# Fitting a minibinder to a mixed polar and hydrophobic site on Mmar10_1128

The site on UPF0262 protein Mmar10_1128, from Maricaulis maris, mixes aromatic and aliphatic side chains with charges of both signs. A binder has to cover the greasy parts of this mostly helical surface while leaving the charged groups either paired or open to water. Here the candidate is a 74-residue minibinder.

Target sequence: MSQSDDRIVRIDLDGASMGPGDVNADHERRVAIADLLEGNRFRPDGEVDGPYALRLAIEHDRLVFDVRLEDDTPVHGFMFALGPLRRIVKDYFLICESYYEAVRDAPLERIEAIDMARRGVHNEGSTLLRERLVGKIDVDFDTARRLFTLICALHRRAAS

Starting binder: SMFTEEEMEEKRKRVVRMLKKFREFDPDAEEMIEAVEKGEVTEEIFDKIVELIRRFPKDPSVLLQILYVYLDSQ

A model of the two together, with the target as the first chain:
Amino acid sequence: MSQSDDRIVRIDLDGASMGPGDVNADHERRVAIADLLEGNRFRPDGEVDGPYALRLAIEHDRLVFDVRLEDDTPVHGFMFALGPLRRIVKDYFLICESYYEAVRDAPLERIEAIDMARRGVHNEGSTLLRERLVGKIDVDFDTARRLFTLICALHRRAAS
Amino acid sequence: SMFTEEEMEEKRKRVVRMLKKFREFDPDAEEMIEAVEKGEVTEEIFDKIVELIRRFPKDPSVLLQILYVYLDSQ
């Protein structure tokens, strides 16, 4: 019944599994976390009410959602195959690079087309993520979009 | 102009809101904010904003907004 409890109030990134990033990657991650925390709909399946803390980690080819209460009491862990999501993340990075390049040199009409395509790729990733969460965690689409953005930020490493 | 003054002001505000997030990272951020608020975005300022967004990619959707603001300033 309580909508205010069906949300994430803290996100922790597993530093050991993420490796060190540069200042740009750290900022991107912090902004993505802040955006998600401003407003989200997040309800793990089961009887344990929120609000929740989410620990995210990438372990080999798996995305780990470690859901806890705000006091770190464990609630549930979920693991998802990362492979199809990584392909879309790569496509998103590529279209974003095209967008930055086009803004400097391309006609406005082409820049607008690339922006539309970029939004389409992002929606594809957000949709896939939401589909993987069906039956596990109830999220609205805006929350899925913000989670996908955070997942993109986790893939942006300093050596990249 | 493809946009009303109200629409253009909304675009400027969106760009300014984004730039304020980078105040602590870029010493030119205040210059960029001022230029956008005044509707006086030069090619030099535009290039700086594009490069800032590229280095710190949070939400590249604002890139089209700054392009519109820049073109309106010409």

All structures and effects on binding are a prediction model's plausible guesses, not measurements.

At the start, binder helix 1 lies against target H27 and D35. Helix 3 reaches from target Y100 and R104 to H27 and E28, and a loop leads into helix 4, which covers target Y99, L108 and I111. Each mutant is built on the best design so far and compared with it, and every swap is in the binder.

## Helices 1 and 3 and the adjoining loop

F25W enlarges a helix 1 ring that rests on target H27. Predicted affinity holds steady. Tryptophan keeps the contact and adds a hydrogen bond to H27, apparently for no net benefit.

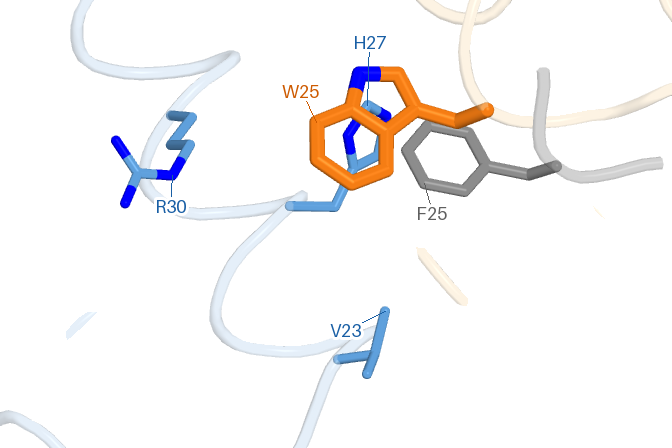
F25W beside target V23, H27 and R30, with the old side chain gray, the new one orange and target residues blue. Dashes in these pictures mark polar contacts in a single prediction; the description keeps to bonds found in a majority of the models.

R54K alters a helix 3 arginine that pairs with target E97 and leans on Y100. The mutant ranks about level. Lysine keeps only the Y100 contact, so the salt bridge may be dispensable, or offset by a new one between binder D47 and target R104.

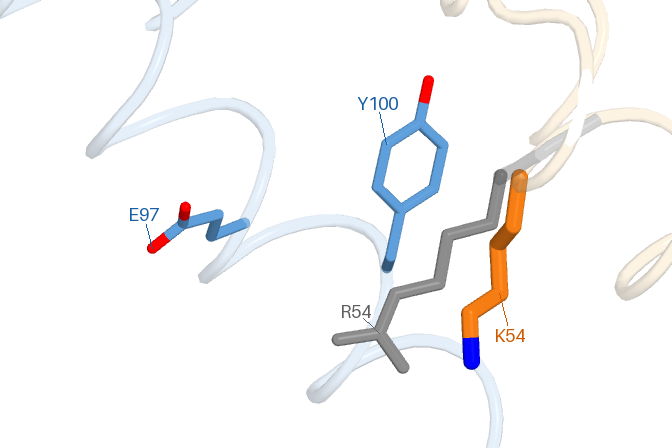
R54K with target E97 and Y100.

F56Y adds a hydroxyl to the helix 3 ring touching target N24 and H27. It is predicted to bind worse. The model cannot place this binder reliably, which leaves the cause open.

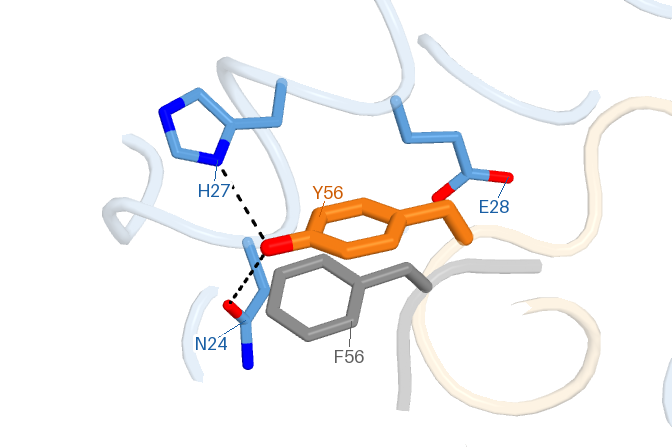
F56Y with target N24, H27 and E28.

F25Q/E51W replaces both the ring on target H27 and a helix 3 glutamate paired with target R104. The pair underperforms in silico. Its docking is uncertain, and either swap could be responsible.

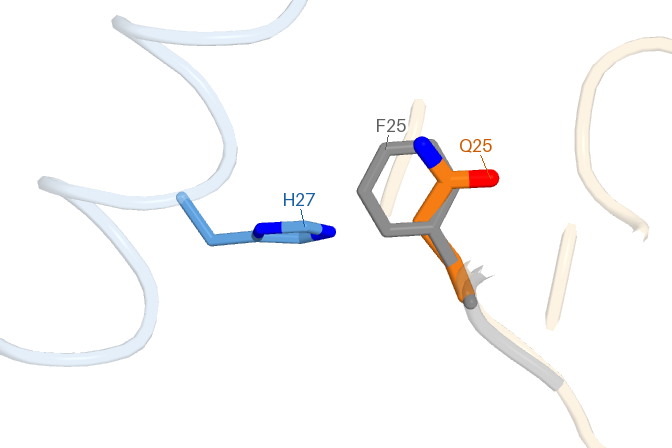
F25Q near target H27, with the old binder laid onto the new pose.

E51Y changes only the partner of target R104. Predicted affinity falls sharply. No dependable binding geometry emerges, perhaps because this version of the binder relies on that charge pair.

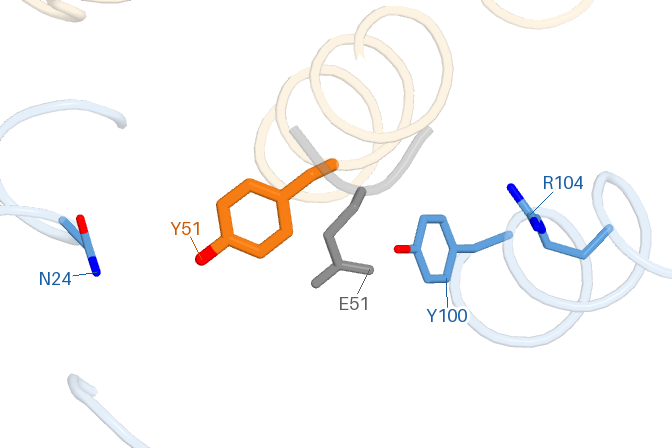
E51Y with target N24, Y100 and R104.

P60W replaces the loop proline nestled against target Y99 and R118. The mutant ranks far lower. Its placement is unresolved, but a bulky indole may not fit where the compact, rigid proline sits.

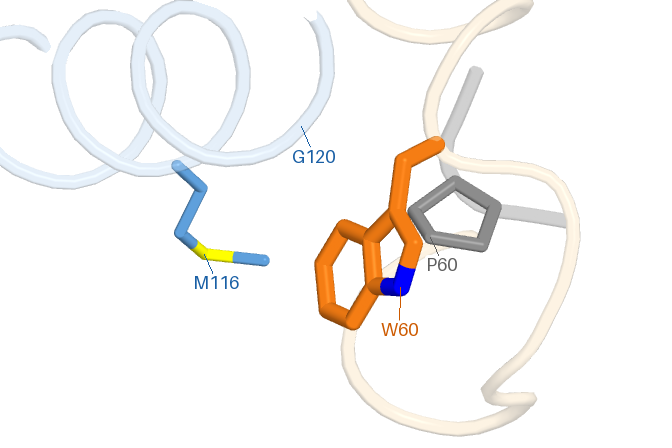
P60W near target M116 and G120, with the old binder laid onto the new pose.

E51D/I53E shortens the acid paired with target R104 and puts another in place of the helix 3 isoleucine on target Y100. It ranks slightly higher and becomes the best design so far. D51 keeps the salt bridge, while E53 hydrogen-bonds to Y100. That polar contact may help, though the two swaps are not separated.

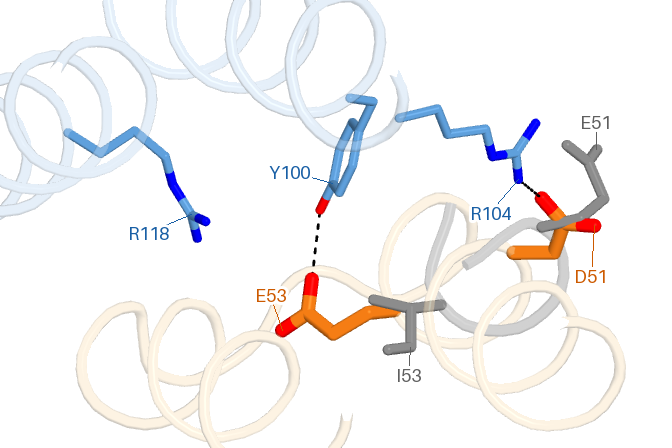
E51D/I53E with target Y100, R104 and R118.

On this background, F56Y modifies a ring touching target N24, H27 and E28. The swap is predicted to be harmless but is not kept. Tyrosine stays against H27 and E28, and the contrast with its earlier result suggests that its surroundings matter.

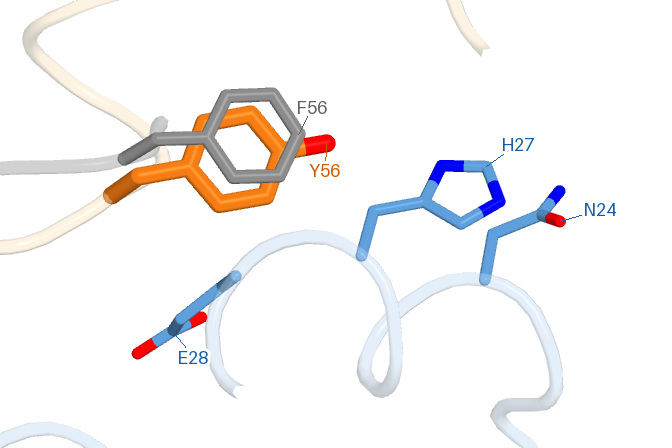
F56Y among target N24, H27 and E28.

L52A trims a helix 3 leucine with no lasting target contact. It is predicted to bind far worse, and the model finds no trustworthy pose. The leucine probably supports the binder's own fold.

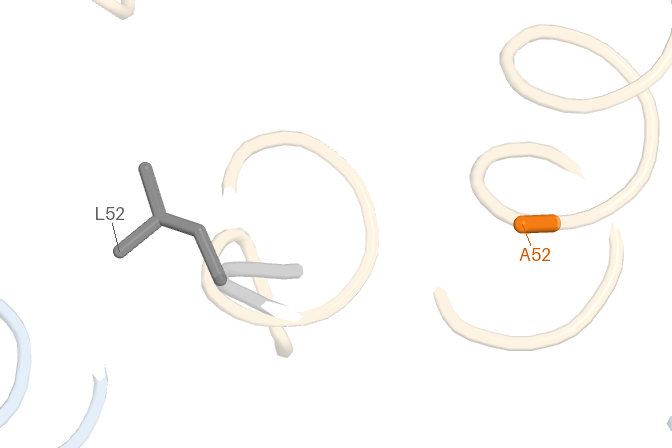
L52A, with the old binder laid onto the new pose and no target residue near enough to draw.

F25Y extends the ring that now spans target H27, R30 and V31. The ranking hardly moves. Tyrosine retains H27 and V31 and hydrogen-bonds to R30, plausibly an even trade for the lost packing there.

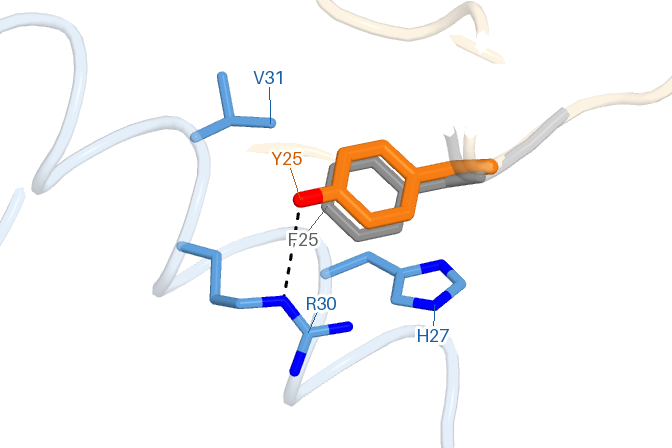
F25Y with target H27, R30 and V31.

## Helix 4, the loop and the patch around target H27

F56Y/I66L/L71M changes the ring on target N24, H27 and E28 along with two helix 4 residues: I66, which has no steady target partner, and L71, which touches target L108. The mutant outperforms the best design so far in silico, and all three swaps carry forward. Y56 hydrogen-bonds to H27, L66 stays off the target, and M71 only grazes L108. Since F56Y alone is neutral on this background, the gain likely involves the helix 4 swaps or the combination.

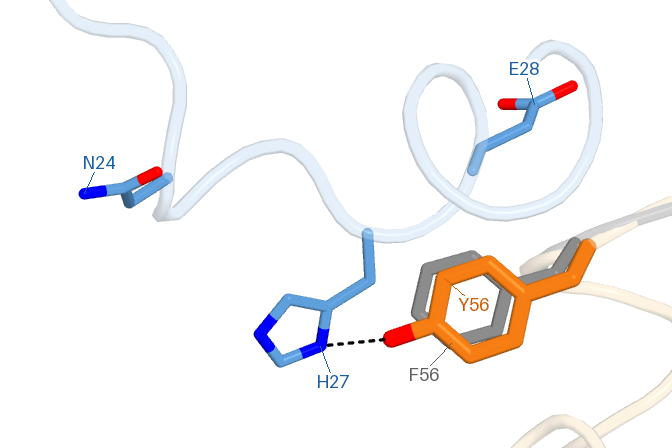
F56Y in the triple mutant, with target N24, H27 and E28.

F25L/S61D removes the ring across target H27, R30 and V31 and charges a loop serine that skims target Y99 and R118. Predicted affinity drops steeply. D61 forms salt bridges with target R119 and R145, while L25 reaches only H27. Lost packing or a shifted loop may outweigh the new charge pairs.

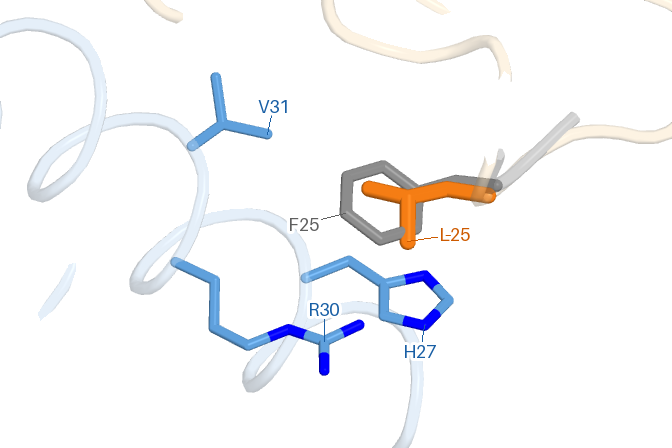
F25L with target H27, R30 and V31.

F25M/Y56L/D59Q replaces that same ring, the tyrosine on target H27 and E28, and a loop aspartate that touches target H122 and pairs with R145. This mutant ranks lower. M25 retains only H27, L56 makes a backbone hydrogen bond with target R156, and Q59 has only glancing contacts. Losing either ring or the salt bridge could contribute.

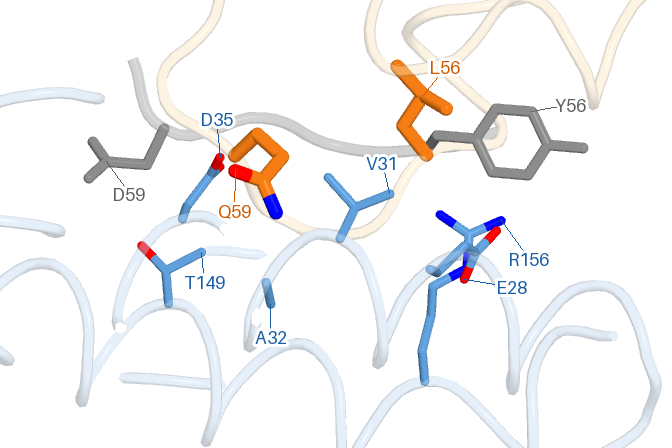
Y56L/D59Q near target E28, V31, A32, D35, T149 and R156, with the old binder laid onto the new pose.

R54K again swaps the arginine on target E97 and Y100. Predicted binding is essentially unchanged. Lysine once more keeps Y100 and releases E97, suggesting that this salt bridge is optional.

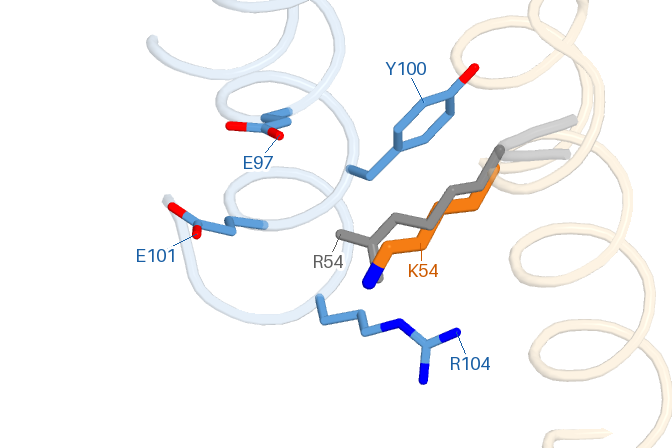
R54K with target E97, Y100, E101 and R104.

F22L shrinks a helix 1 side chain lying on target V31. The swap is predicted to be harmless, and it is not retained. Leucine merely brushes H27 and V31, so this ring seems to contribute little.

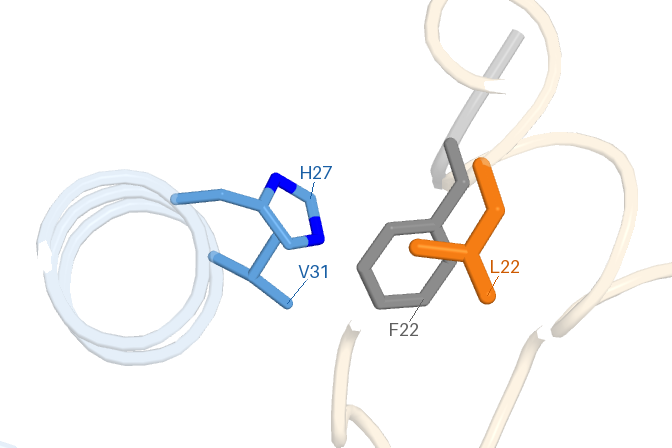
F22L with target H27 and V31.

## Along helix 3 and across to helix 1

P57S replaces the proline at the end of helix 3, which contacts target E28 and R156. Predicted affinity rises greatly, making this the best design so far. Serine itself scarcely reaches E28, but neighbouring binder Y56 gains a backbone-to-backbone hydrogen bond with that residue. Removing the proline ring may let the main chain settle against the target.

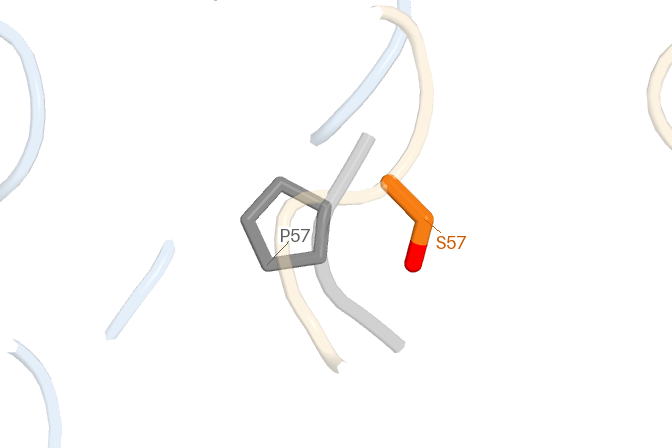
P57S, with the old binder laid onto the new pose and no target residue near enough to draw.

E24W/F25N/K58L alters a helix 1 glutamate at the fringe of target R30, the ring on H27, R30 and V31, and a loop lysine against target R156. Together the swaps are predicted to be harmful. W24 finds no stable partner, N25 holds only H27, with a hydrogen bond, and L58 makes a backbone hydrogen bond with target Y100. The main-chain bond between binder Y56 and target E28 disappears, which may be part of the cost.

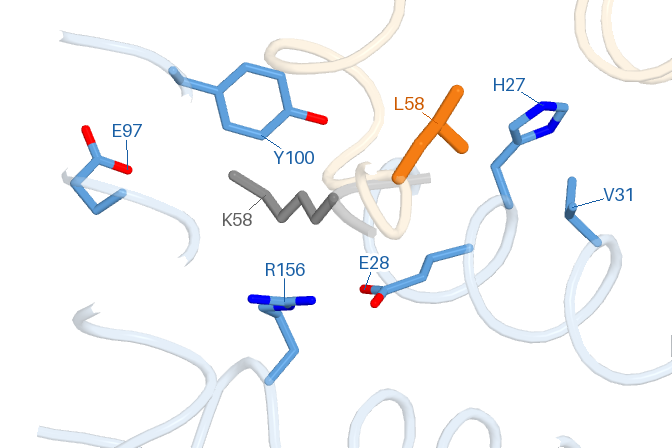
K58L with target H27, E28, V31, E97, Y100 and R156.

D51Y removes the helix 3 acid paired with target R104. The mutant ranks slightly higher and is kept. Y51 makes no consistent target contact, but binder E43 now pairs with R104. Such compensation may explain why tyrosine is tolerated here yet costly in the starting binder, although the source of the small gain is unclear.

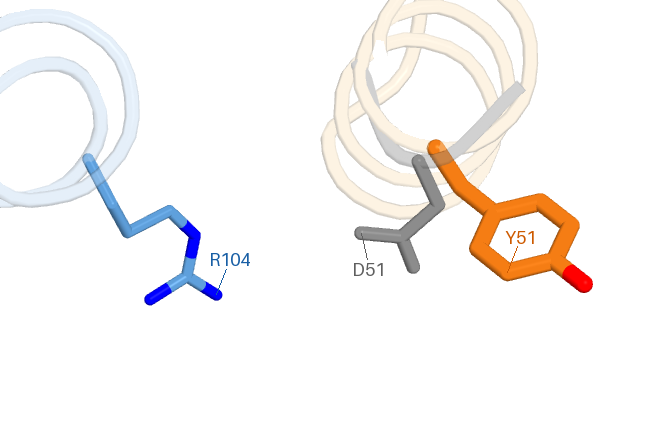
D51Y with target R104.

F25L, now by itself, replaces the ring covering target H27, R30 and V31. It is predicted to bind worse. Leucine touches only H27, suggesting that hydrophobicity cannot substitute for a broad aromatic face.

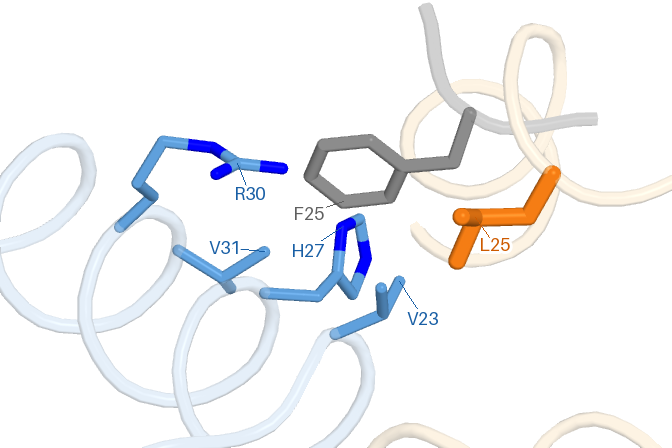
F25L with target V23, H27, R30 and V31.

## The whole interface

The best design overall carries E51Y/I53E/F56Y/P57S/I66L/L71M. It ranks far higher than the start, and its interface is modelled with confidence.

Final binder: SMFTEEEMEEKRKRVVRMLKKFREFDPDAEEMIEAVEKGEVTEEIFDKIVYLERRYSKDPSVLLQLLYVYMDSQ

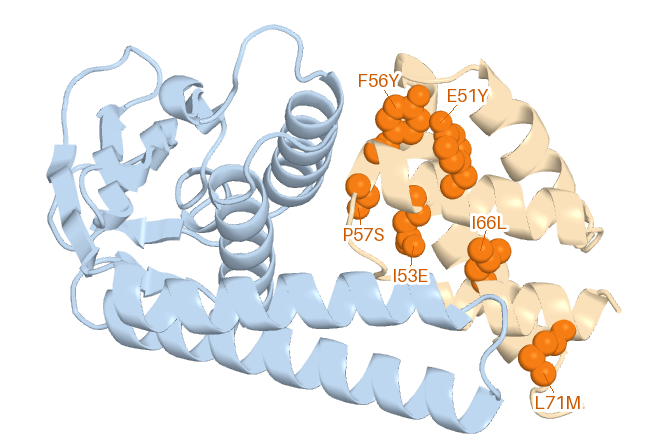
The final complex, with the target pale blue, the binder pale orange and side chains that differ from the start as orange spheres.

The predictions favor an aromatic ring at binder position 25, facing target H27, R30 and V31. Phenylalanine, tyrosine and tryptophan fare similarly, whereas every mutant lacking a ring there ranks lower, though only leucine is tested alone. They also favor serine over proline at 57, beside an aromatic residue at 56 whose backbone can bond with target E28.

In the modelled complex, binder P60, L63, L64, L67 and Y68 cover the surface around target Y99, Y100, L108, I111 and E112. Of these only P60 is varied, and it is much preferred to tryptophan. Binder E53 offers Y100 a hydrogen bond, and position 54 accepts arginine or lysine. Target R104 appears to want an acidic partner, supplied by binder position 51 or by E43 and D47.

The predictions argue against bulk at binder position 60, against trimming L52 to alanine, and against assuming that an extra salt bridge or hydrogen bond brings a gain. At positions 51 and 56, whether they favor tyrosine depends on the rest of the binder.